The target is an ABM domain-containing protein from a Chloroflexota bacterium.

Target sequence: MIVRALRLRVARPRVATFNALMRRQLALMREQPGLIYVRLARRILGDGGEEAILFEEWADADSLYAWVGPRLTEPRLVAGARELTEEIAVAHYEMLPEEGERDDAVDDQLPADVATPEFEGRAPGG

Starting binder: MSEEDFERLLALIIAILESGAKSGEEFKKAVKKILKENPEFAGFFKVDVDDDDDTVILYIYDYPQ

Predicted structure:
């Protein structure tokens, strides 16, 4: 199971339009094979802008790659949503039951920007 | 200085998702448990969950100073 989070900064004037598009985003994503859940968090800031966080729970890496394509750091959003944001960051998380337990994750699938694909070979991660 | 506390809250929310929270109700209960177990968050954030037409939206309000 992989959790993917998109953190999106949206200025106050764009908040209403952006959140309307995010409802469409949620509806679209609920149909994706291998998506367990999608959840939206809206952090309402003091200036009236928002930091949206789109949480995506994927059953496995194959389902996630089928959704986003080969570059996991690339956001995938409904048309128009990306241009309403000031910033986008993408992060991935895997559950570890406790410290010291081994995960069977492979060395070529590290999330959080360090897993940027190269044209050949695996990035060591960084 | 709510940013550091927000990152802690976010990490706890991600841990809920990684544990396989199944329904919007289970997610809502887990979030409420986090807030109960970490009472310092109540000084920085108000957190609500809205169950709107199969859509679960978490609202996090930074308290203005």
């Amino acid at each position: 199971m992989i959790v993917r989070a998109l953190r999106l900064r949206v200025a106050r004037p764009r908040v209403a339009t952006f959140n309307a598009l995010m409802r469409r985003q949620l509806a679209l994503m609920r149909e994706q094979p291998g998506l367990i859940y999608v959840r939206l968090a809206r952090r309402i800031l003091g200036d009236g802008g928002e930091e949206a966080i789109l949480f995506e729970e994927w059953a496995d890496a194959d389902s996630l790659y089928a959704w986003v394509g080969p570059r996991l750091t690339e956001p995938r959003l409904v048309a128009g949503a990306r241009e309403l944001t000031e910033e986008i960051a993408v992060a991935h998380y895997e559950m570890l039951p406790e410290e010291g337990e081994r995960d069977d994750a492979v060395d070529d699938q590290l999330p959080a920007d360090v897993a940027t694909p190269e044209f050949e070979g695996r990035a060591p991660g960084g | 200085m709510s940013e550091e506390d927000f990152e802690r809250l976010l990490a706890l929310i991600i841990a809920i998702l990684e544990s396989g929270a199944k329904s919007g109700e289970e997610f809502k209960k887990a979030v409420k448990k986090i807030l109960k177990e970490n009472p310092e968050f109540a000084g920085f954030f108000k957190v609500d969950v809205d169950d709107d037409d199969d859509t679960v939206i978490l609202y996090i309000y930074d308290y203005p100073q």

All structures and binding effects described here are computed, not measured.

## Round 1

Q: What does threonine in place of Leu17 do to the binder?

A: Computed binding drops sharply. Leu17, in the binder's first helix, rests against target Val3, Phe55 and Glu57, whereas the variant has no reliably predicted placement. Threonine is probably too short and polar for this largely nonpolar patch.

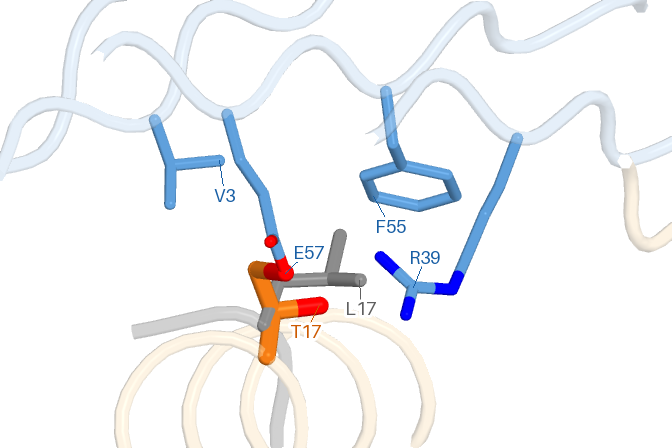
Threonine (orange) in place of Leu17 (gray), with target Val3, Arg39, Phe55 and Glu57 (blue). Only one of the repeated predictions is pictured each time, with dashes for its possible hydrogen bonds; the text goes by what most predictions agree on, which may be fewer bonds.

## Round 2

Q: What about glutamine in place of Glu18, isoleucine in place of Thr55 and aspartate in place of Ile57?

A: The trio is expected to hurt. Gln18 trades target Tyr93 for Val3 and Met95. On the binder's second strand, position 55 stays marginal, while Asp57 loses isoleucine's contacts with target Leu40 and Arg42, a possible cause. The starting design remains the current lead.

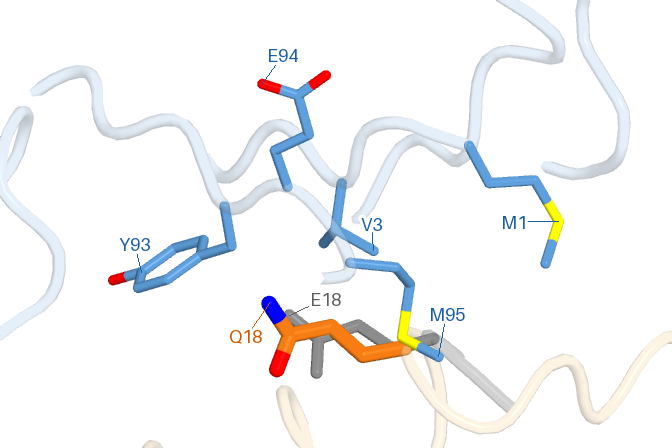
Glutamine in place of Glu18, with target Val3, Tyr93 and Met95.

## Round 3

Q: How does glutamine in place of Phe27 fare?

A: It comes out far behind in the prediction. Phe27, in the second helix, lies against target Arg39, and with glutamine no dependable complex emerges. A flat ring may suit the arginine better than a flexible amide does.

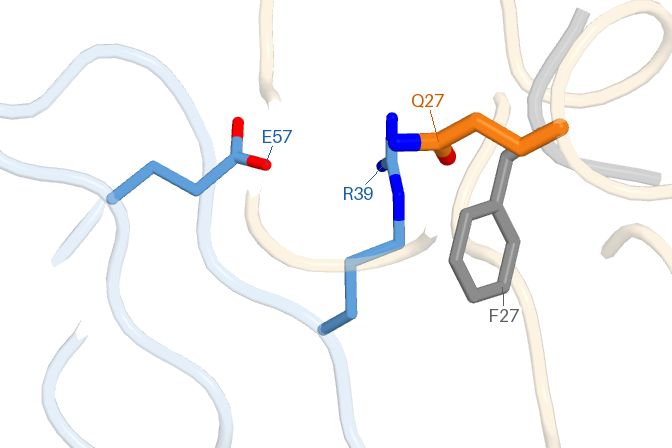
Glutamine in place of Phe27, overlaid on the earlier pose, with target Arg39 and Glu57.

## Round 4

Q: What follows from histidine in place of Ala21, asparagine in place of Phe45 and alanine in place of Ile60?

A: Computed binding falls steeply, and the binder's placement becomes uncertain. Ala21 and Phe45 only graze the target, but Ile60 leans on its Arg43 and pairs with its backbone at Arg42 and Ile44. Removing two large nonpolar side chains may undermine both interface and fold.

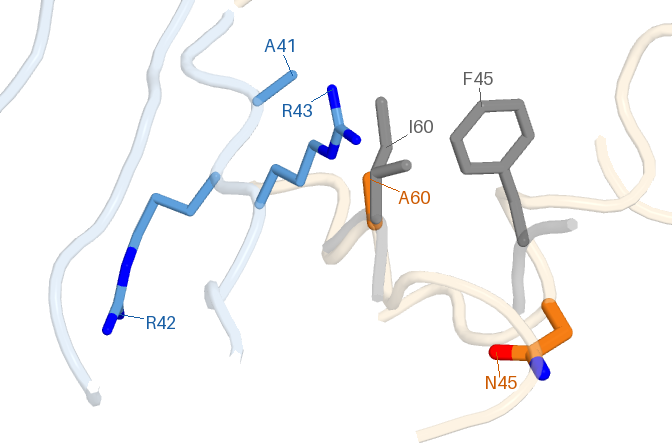
Alanine in place of Ile60 and asparagine in place of Phe45, with target Ala41, Arg42 and Arg43.

## Round 5

Q: What does leucine in place of Glu18 do?

A: It is expected to help greatly, and this design becomes the current lead. Glutamate touches only target Tyr93, while leucine also reaches Val3, Glu94 and Met95, probably extending the first helix's nonpolar face. Elsewhere, binder Thr55 meets target Leu26, and binder Ile57 leaves target Arg42.

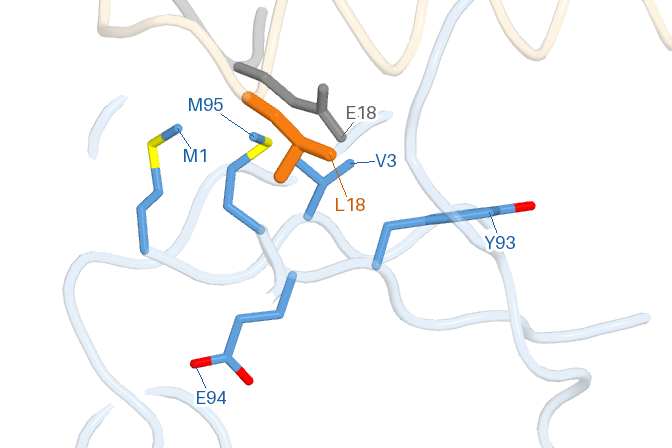
Leucine in place of Glu18, with target Val3, Tyr93, Glu94 and Met95.

## Round 6

Q: What about leucine in place of Phe27?

A: Computed binding goes far down. Leucine loses the contact with target Arg39, and the binder shifts. Its Leu18 and Ala21 gain contacts, but its Glu3, Phe6 and Leu10 part from target Arg43, Ile53 and Phe55, respectively. Together with round 3, this suggests that the ring matters beyond simply being nonpolar.

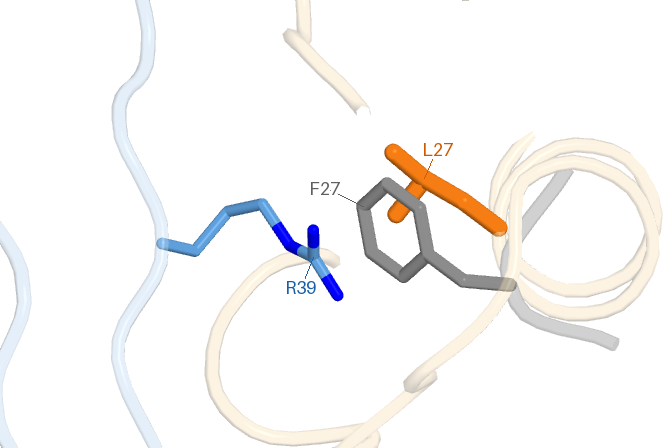
Leucine in place of Phe27, with target Arg39.

## Round 7

Q: How do valine in place of Ile14, arginine in place of Lys22 and threonine in place of Ser23 fare?

A: The prediction puts them far behind the current lead. Val14 still touches target Phe55 and Tyr93. In the loop, Arg22 exchanges a backbone hydrogen bond to target Arg39 for contact with Ile36, and position 23 stays peripheral. Valine may fill its space less well, but the contacts give no clear explanation.

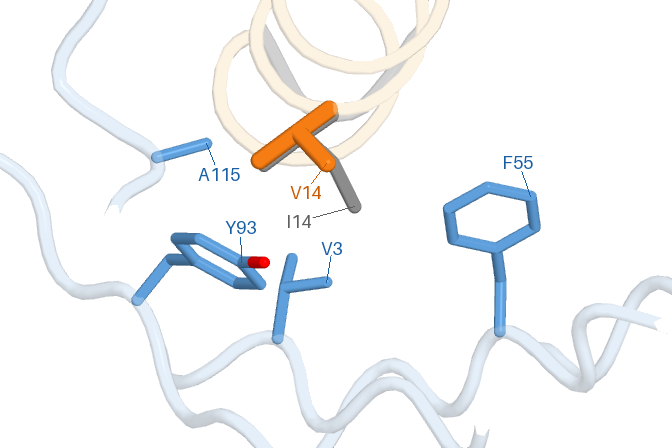
Valine in place of Ile14, with target Val3, Phe55 and Tyr93.

## Round 8

Q: What comes of aspartate in place of Lys22, glutamate in place of Tyr59 and lysine in place of Asp62?

A: They are expected to hurt badly, leaving no trustworthy placement. In the current lead, Lys22 hydrogen-bonds to target Arg39, Tyr59 covers target Arg42 and Ile44, and Asp62 forms a salt bridge with target Arg43. Lys62 could repel that arginine, though its effect is not isolated.

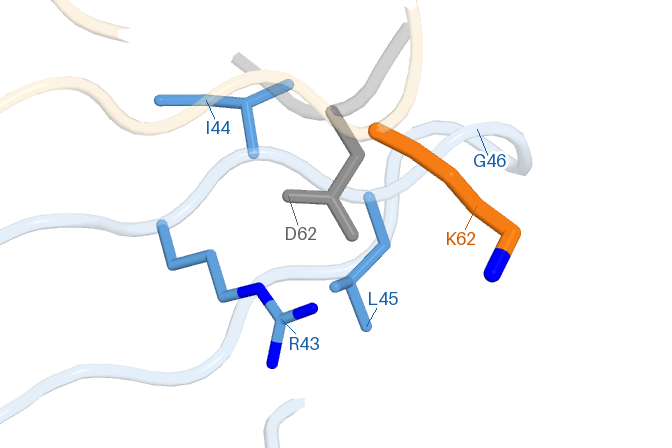
Lysine in place of Asp62, overlaid on the earlier pose, with target Arg43, Ile44 and Leu45.

## Round 9

Q: What about lysine in place of Glu7 and histidine in place of both Leu17 and Lys22?

A: Computed binding plunges, with no reliable complex predicted. Lys7 puts a positive charge where glutamate pairs with target Arg7, and His17 brings polarity to the patch around target Phe55. Either could contribute, as could disturbing the loop's bond to target Arg39.

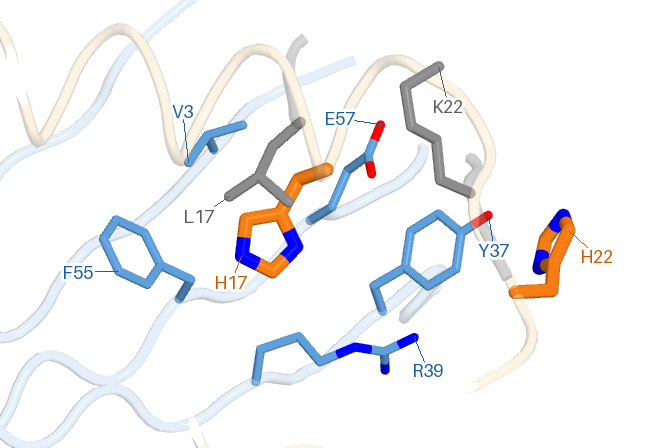
Histidine in place of Leu17 and Lys22, with target Val3, Tyr37, Arg39 and Phe55.

## Round 10

Q: What happens with arginine in place of Lys22, alanine in place of Leu58 and methionine in place of Ile60?

A: This design lands far behind in the prediction. Arg22 moves from target Arg39 to Ile36 and Tyr37. Ala58 loses contact with target Ala41, and positions 58 and 60 lose much of their backbone pairing. The original side chains may hold the strand where those hydrogen bonds can form.

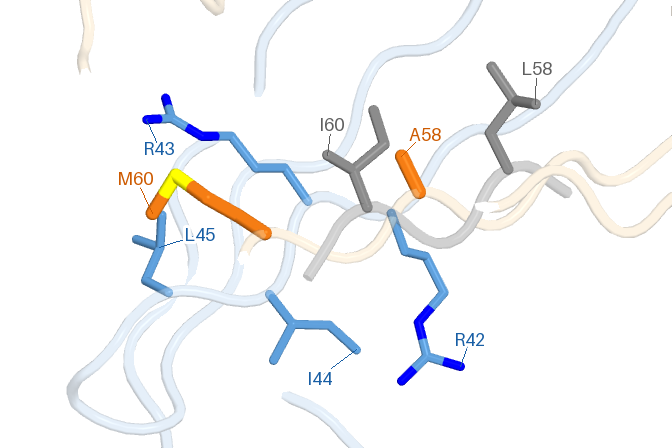
Methionine in place of Ile60 and alanine in place of Leu58, with target Arg42, Arg43 and Ile44.

## Round 11

Q: How do serine in place of Glu3 and tyrosine in place of both Phe6 and Leu58 fare?

A: Computed binding goes down heavily. Ser3 loses the salt bridge to target Arg43, and Tyr6 swaps contact with target Ile53 for a hydrogen bond to Glu51. Tyr58 adds contacts with target Leu40 and Phe55, but burying its hydroxyl may be costly.

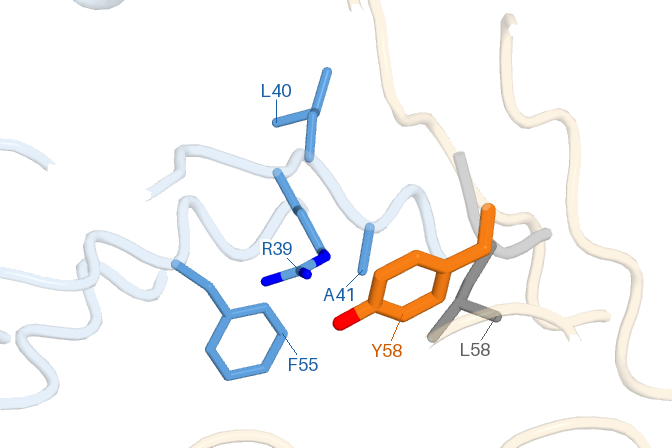
Tyrosine in place of Leu58, with target Leu40, Ala41 and Phe55.

## Round 12

Q: What comes of arginine in place of Lys22 and glutamate in place of both Lys46 and Tyr63?

A: Computed binding goes up, and all three replacements join Leu18 in the current lead. Arg22 keeps the backbone hydrogen bond to target Arg39, positions 46 and 63 make no lasting target contact before or after, and binder Thr55 slips off target Leu26. These contacts do not explain the gain, although a more negative binder may suit this arginine-rich surface.

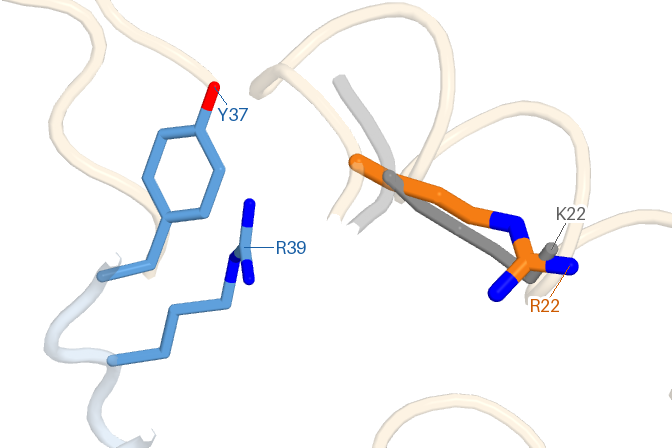
Arginine in place of Lys22, with target Tyr37 and Arg39.

## Round 13

Q: What about serine in place of Glu7, alanine in place of Arg22 and asparagine in place of Asp53?

A: The set is expected to hurt greatly. Salt bridges from binder positions 7 and 53 to target Arg7 and Arg30 vanish, and Ala22 touches target Tyr37 instead of bonding to Arg39. Lost charge pairing is a plausible cause.

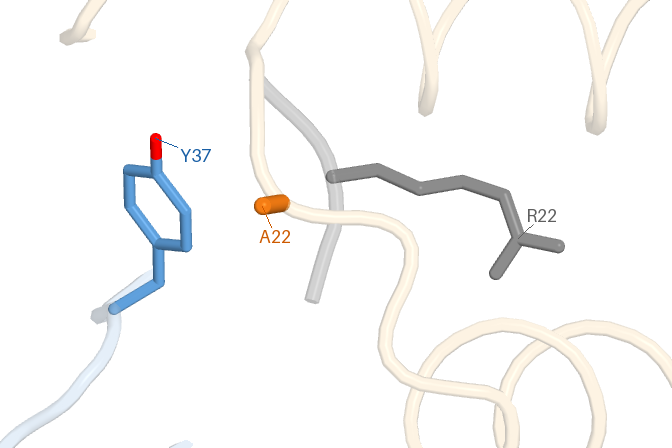
Alanine in place of Arg22, with target Tyr37.

## Round 14

Q: What happens with alanine in place of both Gly24 and Val56, plus glutamate in place of Thr55?

A: The variant trails far behind in the prediction. Ala24 gains a backbone hydrogen bond to target Tyr37, and position 55 remains marginal. Ala56 gives up valine's packing against target Arg39 and backbone bond with Leu40, perhaps loosening the strand. The binder's first helix also sheds contacts.

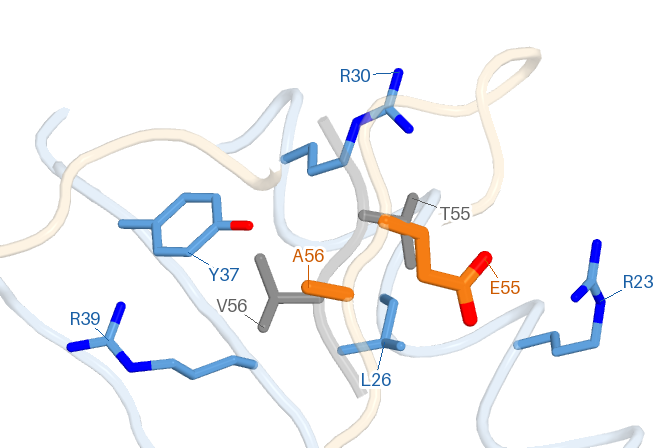
Glutamate in place of Thr55 and alanine in place of Val56, with target Leu26, Arg30 and Arg39.

## Round 15

Q: How do aspartate in place of Glu7, valine in place of Leu18 and alanine in place of Val56 fare?

A: Computed binding falls a long way. Asp7 keeps its charge but loses the salt bridge to target Arg7, probably for lack of reach. Val18 touches target Val3 and Met95 but leaves Tyr93 and Glu94, while Ala56 still meets target Arg39. All three side chains shrink, and their effects cannot be separated.

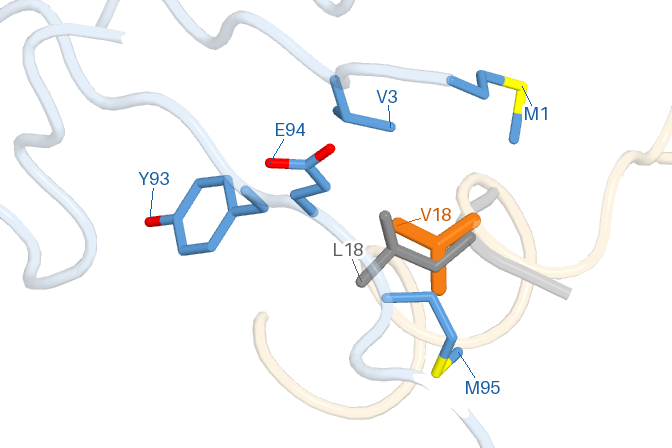
Valine in place of Leu18, with target Val3, Tyr93, Glu94 and Met95.

## Round 16

Q: What does phenylalanine in place of Ser23 do?

A: It is expected to hurt severely. Serine's backbone hydrogen bond to target Tyr37 disappears, as does binder Ala21's contact with that tyrosine, and the new ring merely brushes target Arg39. Its bulk probably displaces the loop.

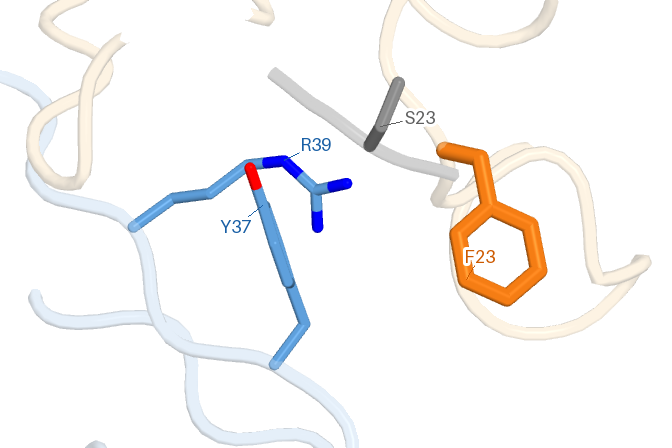
Phenylalanine in place of Ser23, with target Tyr37 and Arg39.

## What the predictions favor

The best design comes from round 12 and is far ahead of the start in the prediction. It carries Leu18, Arg22, Glu46 and Glu63.

Final binder: MSEEDFERLLALIIAILLSGARSGEEFKKAVKKILKENPEFAGFFEVDVDDDDDTVILYIYDEPQ

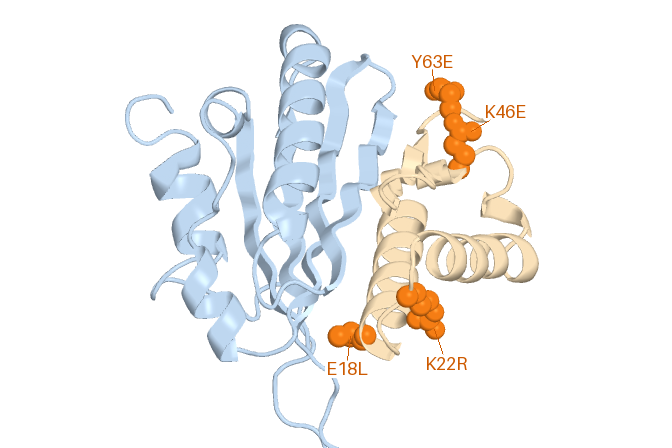
The final complex, with the target pale blue, the binder pale orange and the replaced side chains as orange spheres.

The predictions favor a nonpolar helix face, made of binder Phe6, Leu10, Ile13, Ile14, Leu17 and Leu18, over target Val3, Ile53, Phe55 and Tyr93. Single replacements give the clearest support for leucine at binder positions 17 and 18, an aromatic ring at 27 and a small residue at 23.

Evidence from combined replacements is less direct. It favors keeping binder Val56, Leu58 and Ile60, whose strand pairs with target Leu40, Arg42 and Ile44. It also favors acidic side chains at binder positions 3 and 62 facing target Arg43, at 7 facing target Arg7, and at 53 facing target Arg30.

The predictions argue against shrinking the nonpolar anchors or making them polar, removing or reversing those negative charges, and crowding the binder's loop beside target Tyr37.